Client: How does a nanobody grip a surface of helices and loops where greasy side chains sit beside charged ones? My target is an HTH lysR-type domain-containing protein from an unclassified Aureimonas.

Target: MTIELRHLRCALAAADHGSFRRAAGALGVRPSSVSRRIRDLEAMLDVKIFVRSSGGVQVTASGQGFRGGPGKPDQCLEWIAC

Starting nanobody: QVQLAESGGGLVQPGGSLRLSCSASGGSGYIARMGWYRQAPGKQRELVASIHLFFGDLTNYADSVKGRFTISRDNVEKRVYLEMNNLKPEDTAVYYCNARVGLTNYWGQGTQVTVSS

Computed backbone of the complex, before any changes:
Amino acid sequence: MTIELRHLRCALAAADHGSFRRAAGALGVRPSSVSRRIRDLEAMLDVKIFVRSSGGVQVTASGQGFRGGPGKPDQCLEWIAC
Amino acid sequence: QVQLAESGGGLVQPGGSLRLSCSASGGSGYIARMGWYRQAPGKQRELVASIHLFFGDLTNYADSVKGRFTISRDNVEKRVYLEMNNLKPEDTAVYYCNARVGLTNYWGQGTQVTVSS
């Protein structure tokens, strides 16, 4: 299992909506798929991107770099030698 | 399979500097993290420094090297560097490049760093 675009899209949608359920609606998938893809992504990154709260999810300090920093998901494609 | 090639090791006097380089090639999937580990004779392999490729400059250093070593990356050359300054005899070890892809860690063959008078 490796990081794929579906994982990255789930993370971005969850950050934008503050809710896995609303992110799922925006992506056209089930909320359980969003939750699983985020968990898998965090395991592969070895970093927590989100924390749960009573009103939804919030981005961690590390996850803020994910949304708009130099570590954008597309930059990692340059490290896959082809 | 991701392949890692280290370079830049050698013999240096105490107080000197070296720059290690690691290039990544092959394989599929995103590389989430790269780093340097070292192993001295009779000791366990230990983390020296790591850098996340998704989270800007999210870096981590072993306490013994903080302020002396700097990890960085060059996206154009697809390389990760370890700048080692003010080297001490206890820094003598084989240094290994590491890359995390998915849940798998890949390792280079290692480069020897010897700090001796």

Consultant: It has to bury nonpolar surface without stranding polar groups away from water. Every structure and outcome here is computed, not measured. Numbering runs sequentially along each chain, not by an antibody scheme. Each variant edits the incumbent, the best binder so far.

Client: Binder Arg100, in CDR3, hydrogen-bonds to the backbone of target Ala43 and Met44. Would you expect R100P to help engagement?

Consultant: No, it is predicted to hinder it, and no reliable pose emerges. Proline cannot donate those hydrogen bonds and may also distort the loop.

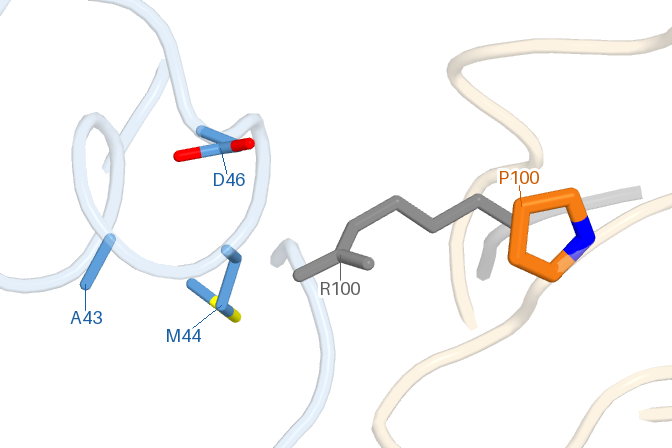
R100P near target Ala43, Met44 and Asp46, with the old side chain gray, the new orange and target residues blue. Dashes in these pictures mark polar contacts in a single prediction; the text follows the consensus of the predictions, so the two can differ.

Client: In CDR2, Phe54 rests against target Ile3, Leu8, Leu45, Phe66 and Cys76; in CDR3, Gly102 grazes target Met1, Thr2 and Met44. Say whether F54V with G102A raises binding.

Consultant: It doesn't; predicted binding falls, and the placement is uncertain. Valine may underfill that hydrophobic patch, though G102A could contribute.

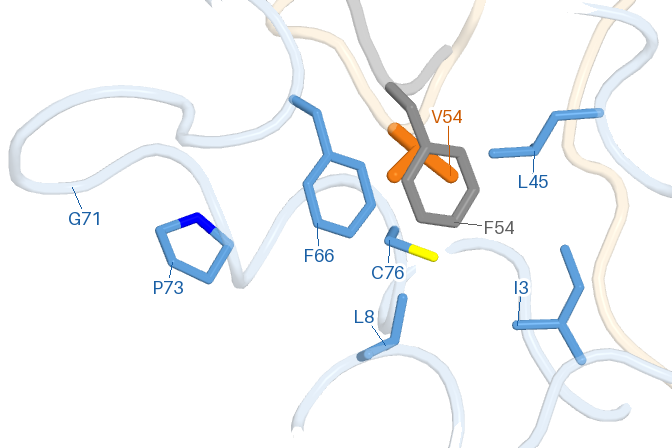
F54V among target Ile3, Leu8, Leu45 and Phe66.

Client: I only have budget for improvements. Gly26 in CDR1 has no lasting contact, while binder Leu103 lies against target Ala43 and Met44. Does G26N with L103F qualify?

Consultant: It qualifies; predicted binding rises, making this the incumbent. Phe103 keeps the same partners, and Asn26 finds no steady one. The ring may cover that surface more fully, but neither edit is isolated.

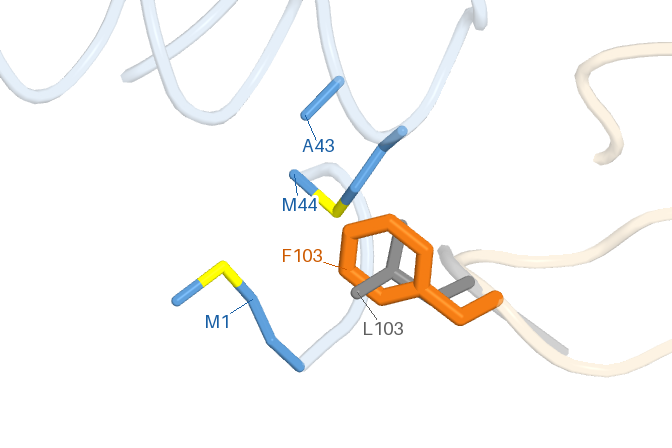
L103F beside target Met1, Ala43 and Met44.

Client: In CDR2, Leu53 touches target Trp79, and Phe55 contacts target Leu45, Val47, Ile49, Ser62, Gly65 and Phe66. Is L53I with F55R predicted to bind better?

Consultant: No, predicted far worse, without a dependable pose. A charge in that largely nonpolar site is the likelier problem, although isoleucine's branching could matter.

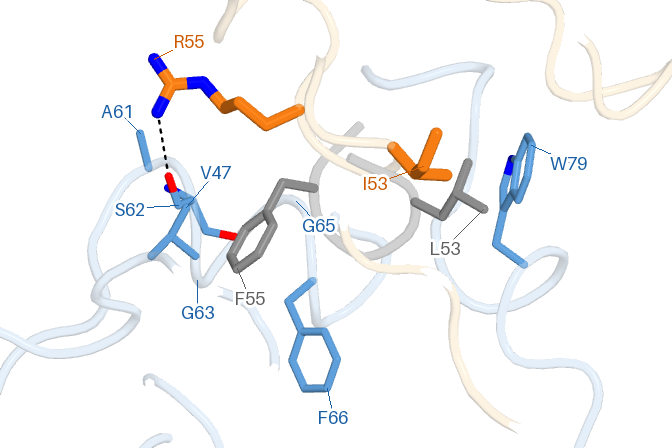
F55R and L53I with target Val47, Phe66 and Trp79.

Client: Binder His52 touches target Val47, and binder Phe103 covers target Ala43 and Met44. Imagine H52N with F103R: how would affinity compare?

Consultant: Modelled affinity is much lower than the incumbent's. New contacts are unclear, but exchanging two rings for flexible polar groups plausibly costs packing.

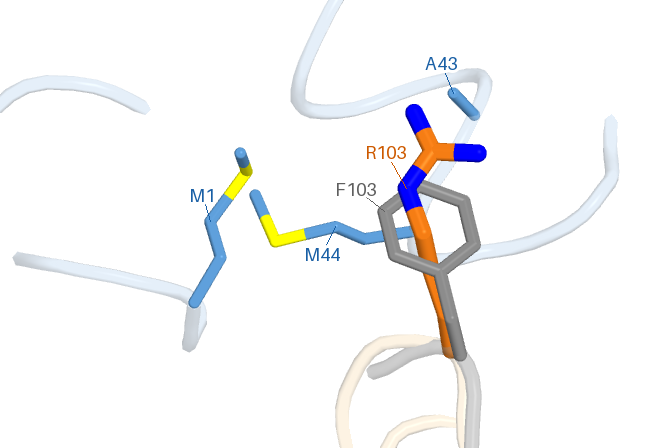
F103R beside target Met1, Ala43 and Met44.

Client: Tyr30 in CDR1 meets target Ile3, Leu8, Leu77 and Ile80. Would you expect Y30I to help, together with H52L beside target Val47?

Consultant: No, expect weaker engagement, with no settled pose. Both replacements are hydrophobic, so shape or polar groups may matter beyond greasiness.

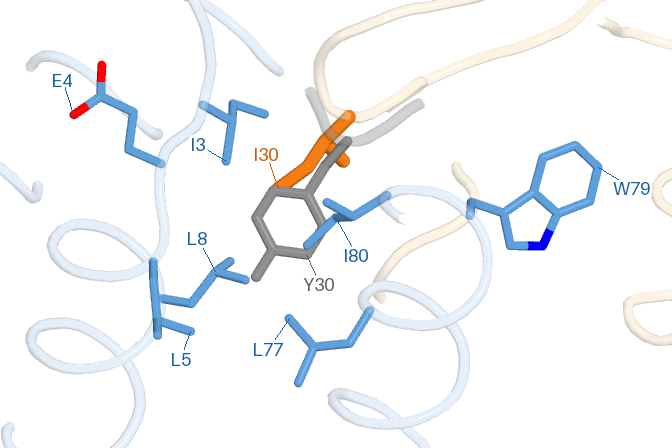
Y30I among target Ile3, Leu8, Leu77 and Ile80.

Client: Gly29 in CDR1 skims target Trp79, Ile80 and Ala81. Say whether G29L raises binding.

Consultant: It does in the prediction, and Leu29 joins the incumbent. It only brushes target Thr2 and Ile80, so contacts hardly explain the gain. Replacing glycine may steady the loop.

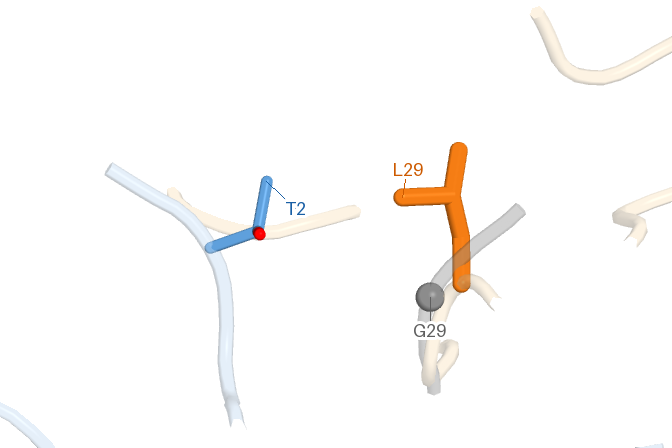
G29L near target Thr2.

Client: Binder Arg33 forms a salt bridge with target Asp46, and binder Phe55 occupies the patch around target Val47 and Phe66. Does R33N with F55N earn a place in my budget?

Consultant: It doesn't; computed binding drops sharply, leaving no trustworthy pose. Asparagine supplies neither the charge nor the broad ring, and either loss could be responsible.

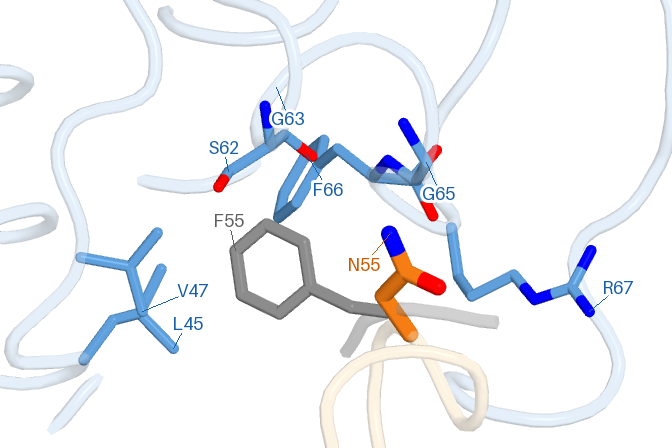
F55N overlaid on the earlier design's pose, near target Leu45, Val47 and Phe66.

Client: Leu58 in CDR2 leans on target Val47, and binder Phe103 on target Ala43 and Met44. Is L58V with F103Y the better binder?

Consultant: No, predicted far worse, with its placement unresolved. Valine may fall short, or tyrosine's hydroxyl may be awkward to bury. Edits that look conservative can still be costly.

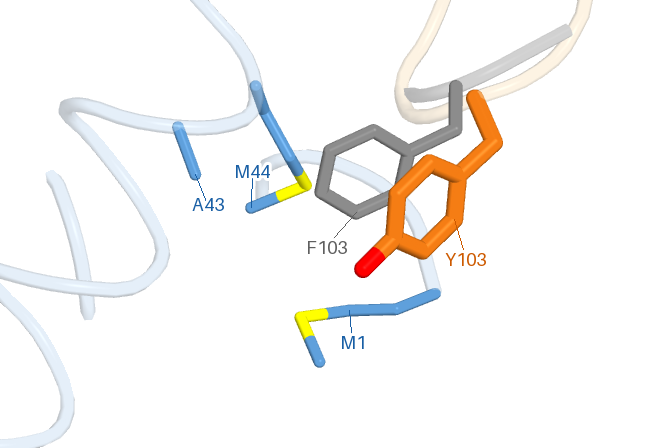
F103Y overlaid on the earlier design's pose, near target Met1, Ala43 and Met44.

Client: Imagine G102D, where the binder grazes target Met1, Thr2 and Met44, plus F103G at the neighboring ring. How would affinity compare?

Consultant: Expected affinity is far lower, and no pose is convincing. Glycine removes the side chain covering target Ala43 and Met44, while aspartate may bring an unpaired charge near the methionines.

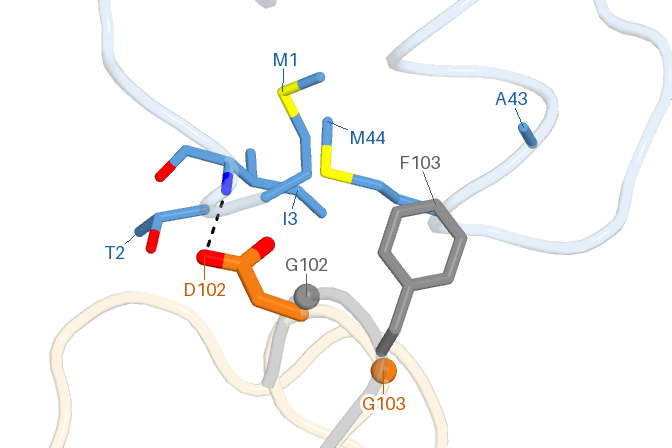
G102D and F103G with target Met1, Thr2, Ala43 and Met44.

Client: In CDR1, Gly27 lightly touches target Ile80, Ala81 and Cys82, while binder Ile31 just reaches that same Ile80. Should G27L with I31V help?

Consultant: No, it is predicted to hinder engagement severely, with no clear pose. Such faint contacts don't explain that; altered loop shape is one possibility.

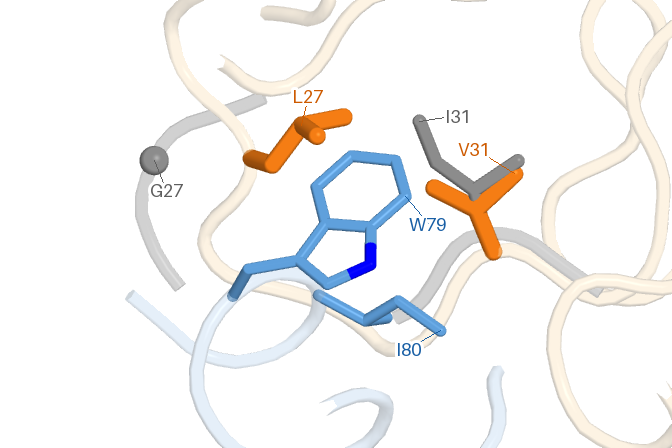
G27L and I31V overlaid on the earlier design's pose, near target Trp79 and Ile80.

Client: Take binder Ile31 again, near target Ile80, and binder Phe103, on target Ala43 and Met44. Say whether I31R with F103P raises binding.

Consultant: It doesn't; modelled binding falls steeply, and the contacts are uncertain. Proline may cost both packing and CDR3 shape, but arginine's share cannot be separated.

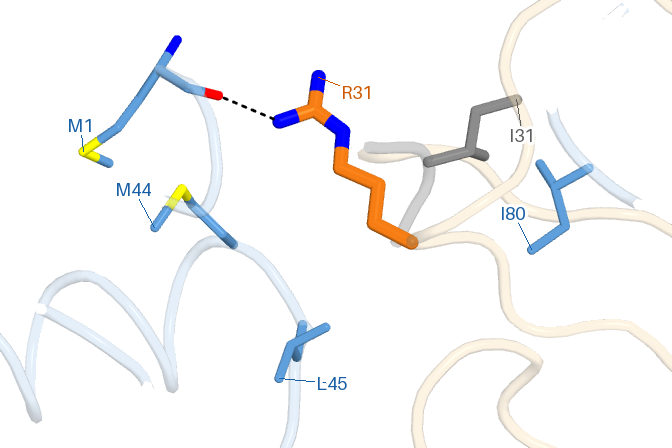
I31R with target Met1, Met44, Leu45 and Ile80.

Client: In the incumbent, Asn26 now hydrogen-bonds to the backbone of target Ile80. Does N26G qualify for my budget, paired with F103R over target Ala43 and Met44?

Consultant: It doesn't; predicted binding goes far down, without a credible pose. Both variants carrying Arg103 fare badly, suggesting charge suits that spot poorly, though each has a second edit.

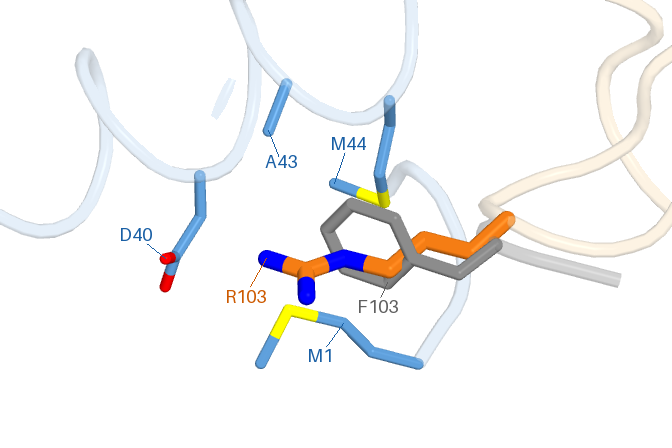
F103R with target Met1, Asp40, Ala43 and Met44.

Client: Pair N26G, at that same hydrogen bond, with G102Q, beside target Met1, Thr2 and Met44. Is that predicted better?

Consultant: No, predicted far worse, with no secure placement even though Phe103 stays. Asn26's bond may matter, or binder position 102 may need glycine's small size and flexibility.

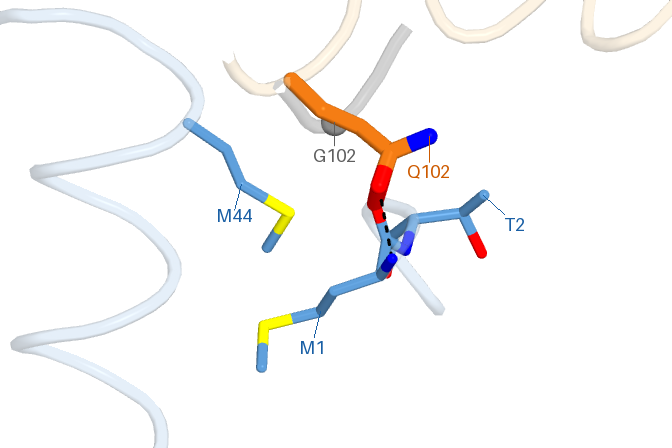
G102Q near target Met1, Thr2 and Met44.

Client: Binder Leu29 brushes target Thr2 and Ile80, and binder His52 meets target Val47. How would affinity compare with L29S and H52L?

Consultant: Computed affinity is much lower, and the pose is doubtful. Serine may forfeit leucine's benefit, while H52L features in a second losing pair.

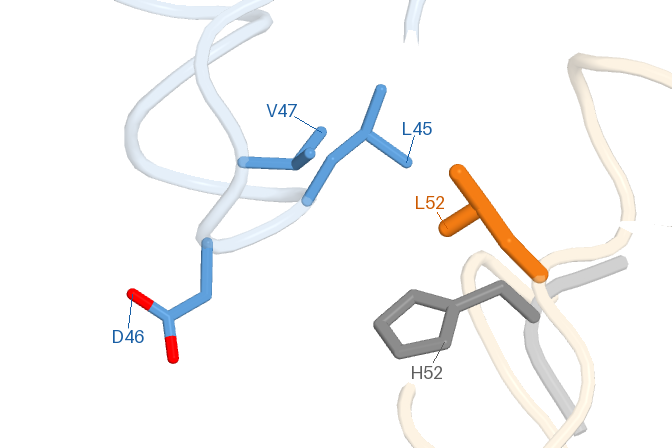
H52L beside target Leu45, Asp46 and Val47.

Client: Would you expect F103V alone, at the contact with target Ala43 and Met44, to help?

Consultant: No, it is predicted to hinder engagement. The binder shifts: its Val103 retains only target Met44, while its Leu29 settles against target Thr2. This single edit suggests position 103 needs reach as well as hydrophobicity.

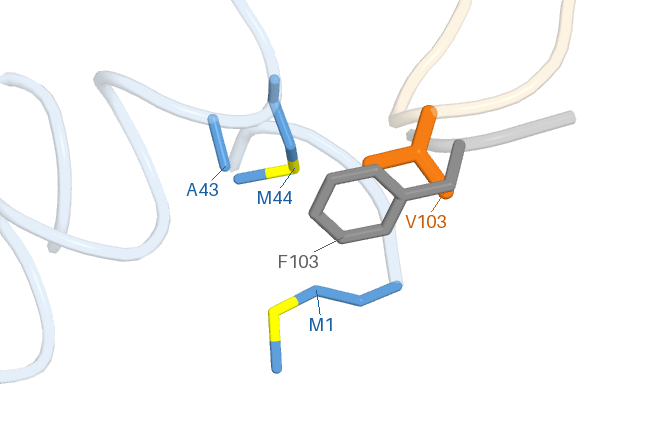
F103V beside target Met1, Ala43 and Met44.

Client: Binder Leu29 skims target Thr2 and Ile80, and Gly56 in CDR2 makes a backbone-to-backbone hydrogen bond with target Gly65. Say whether L29F with G56L raises binding.

Consultant: It does, by prediction, and both edits are kept. Phe29 packs against target Thr2, Leu56 preserves the backbone bond, and binder framework Arg73 gains contact with target Trp79. Added packing or a steadier CDR2 could explain it; neither edit gets sole credit.

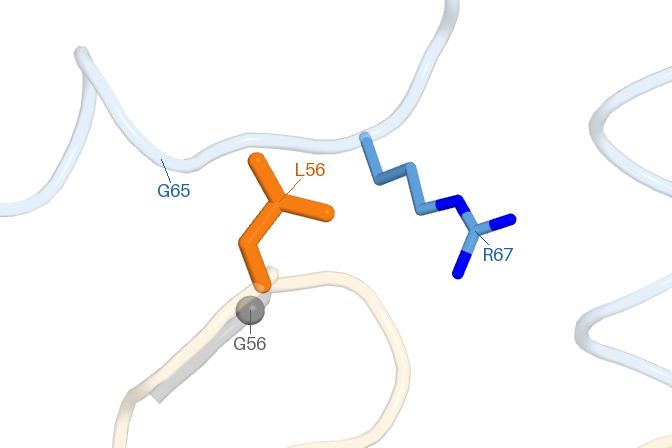
G56L near target Gly65 and Arg67.

Client: Binder Arg33 pairs with target Asp46. Binder Phe54 contacts target Ile3, Leu8, Leu45 and Phe66, and its backbone hydrogen-bonds to that of target Arg67. Does R33S with F54S merit my budget?

Consultant: It doesn't; expected binding plunges, with no reliable pose. Small, polar serines probably replace neither the salt bridge nor the buried ring.

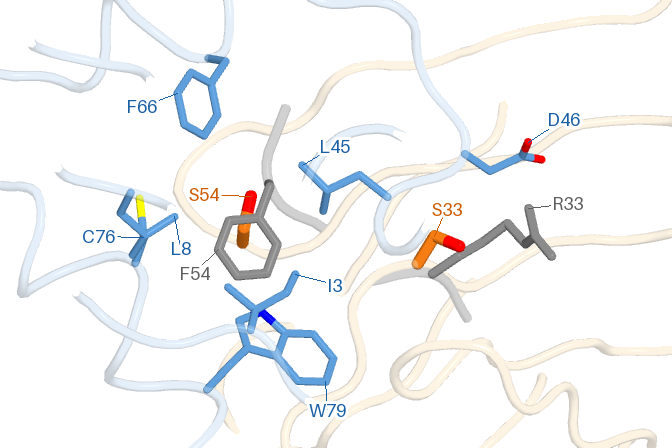
F54S and R33S with target Ile3, Leu8, Leu45, Asp46 and Phe66.

Client: Which design comes out best overall?

Consultant: The one carrying G26N, G29F, G56L and L103F. It is predicted to bind far better than the start, with a confidently modelled interface.

Its sequence: QVQLAESGGGLVQPGGSLRLSCSASNGSFYIARMGWYRQAPGKQRELVASIHLFFLDLTNYADSVKGRFTISRDNVEKRVYLEMNNLKPEDTAVYYCNARVGFTNYWGQGTQVTVSS

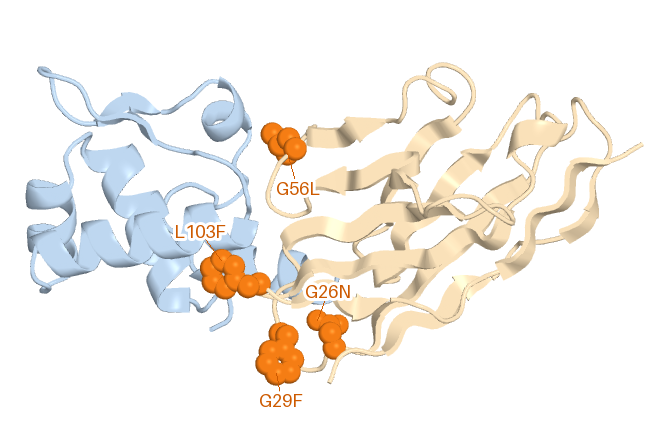
The final complex, with the target pale blue, the binder pale orange and side chains differing from the start as orange spheres.

Client: So what does this target want from a binder?

Consultant: The predictions favor an aromatic core: binder Tyr30 and Phe54 against target Ile3 and Leu8, and binder Phe54 and Phe55 against target Leu45 and Phe66. Around it, binder His52 and Leu58 meet target Val47, and binder Leu53 meets target Trp79. They also favor large nonpolar side chains at binder position 103, spanning target Ala43 and Met44, and at 29, near target Thr2.

The polar links to keep are binder Arg33's salt bridge to target Asp46, binder Arg100's hydrogen bonds to the backbone of target Ala43 and Met44, and CDR2's backbone bonds to target Gly65 and Arg67. Binder Arg73 sits close to that Arg67, a possible repulsion.

Single edits argue against proline at binder position 100 and valine at 103. Paired edits, less conclusively, argue against shrinking the core rings, replacing them with polar or charged groups, or enlarging binder Gly102.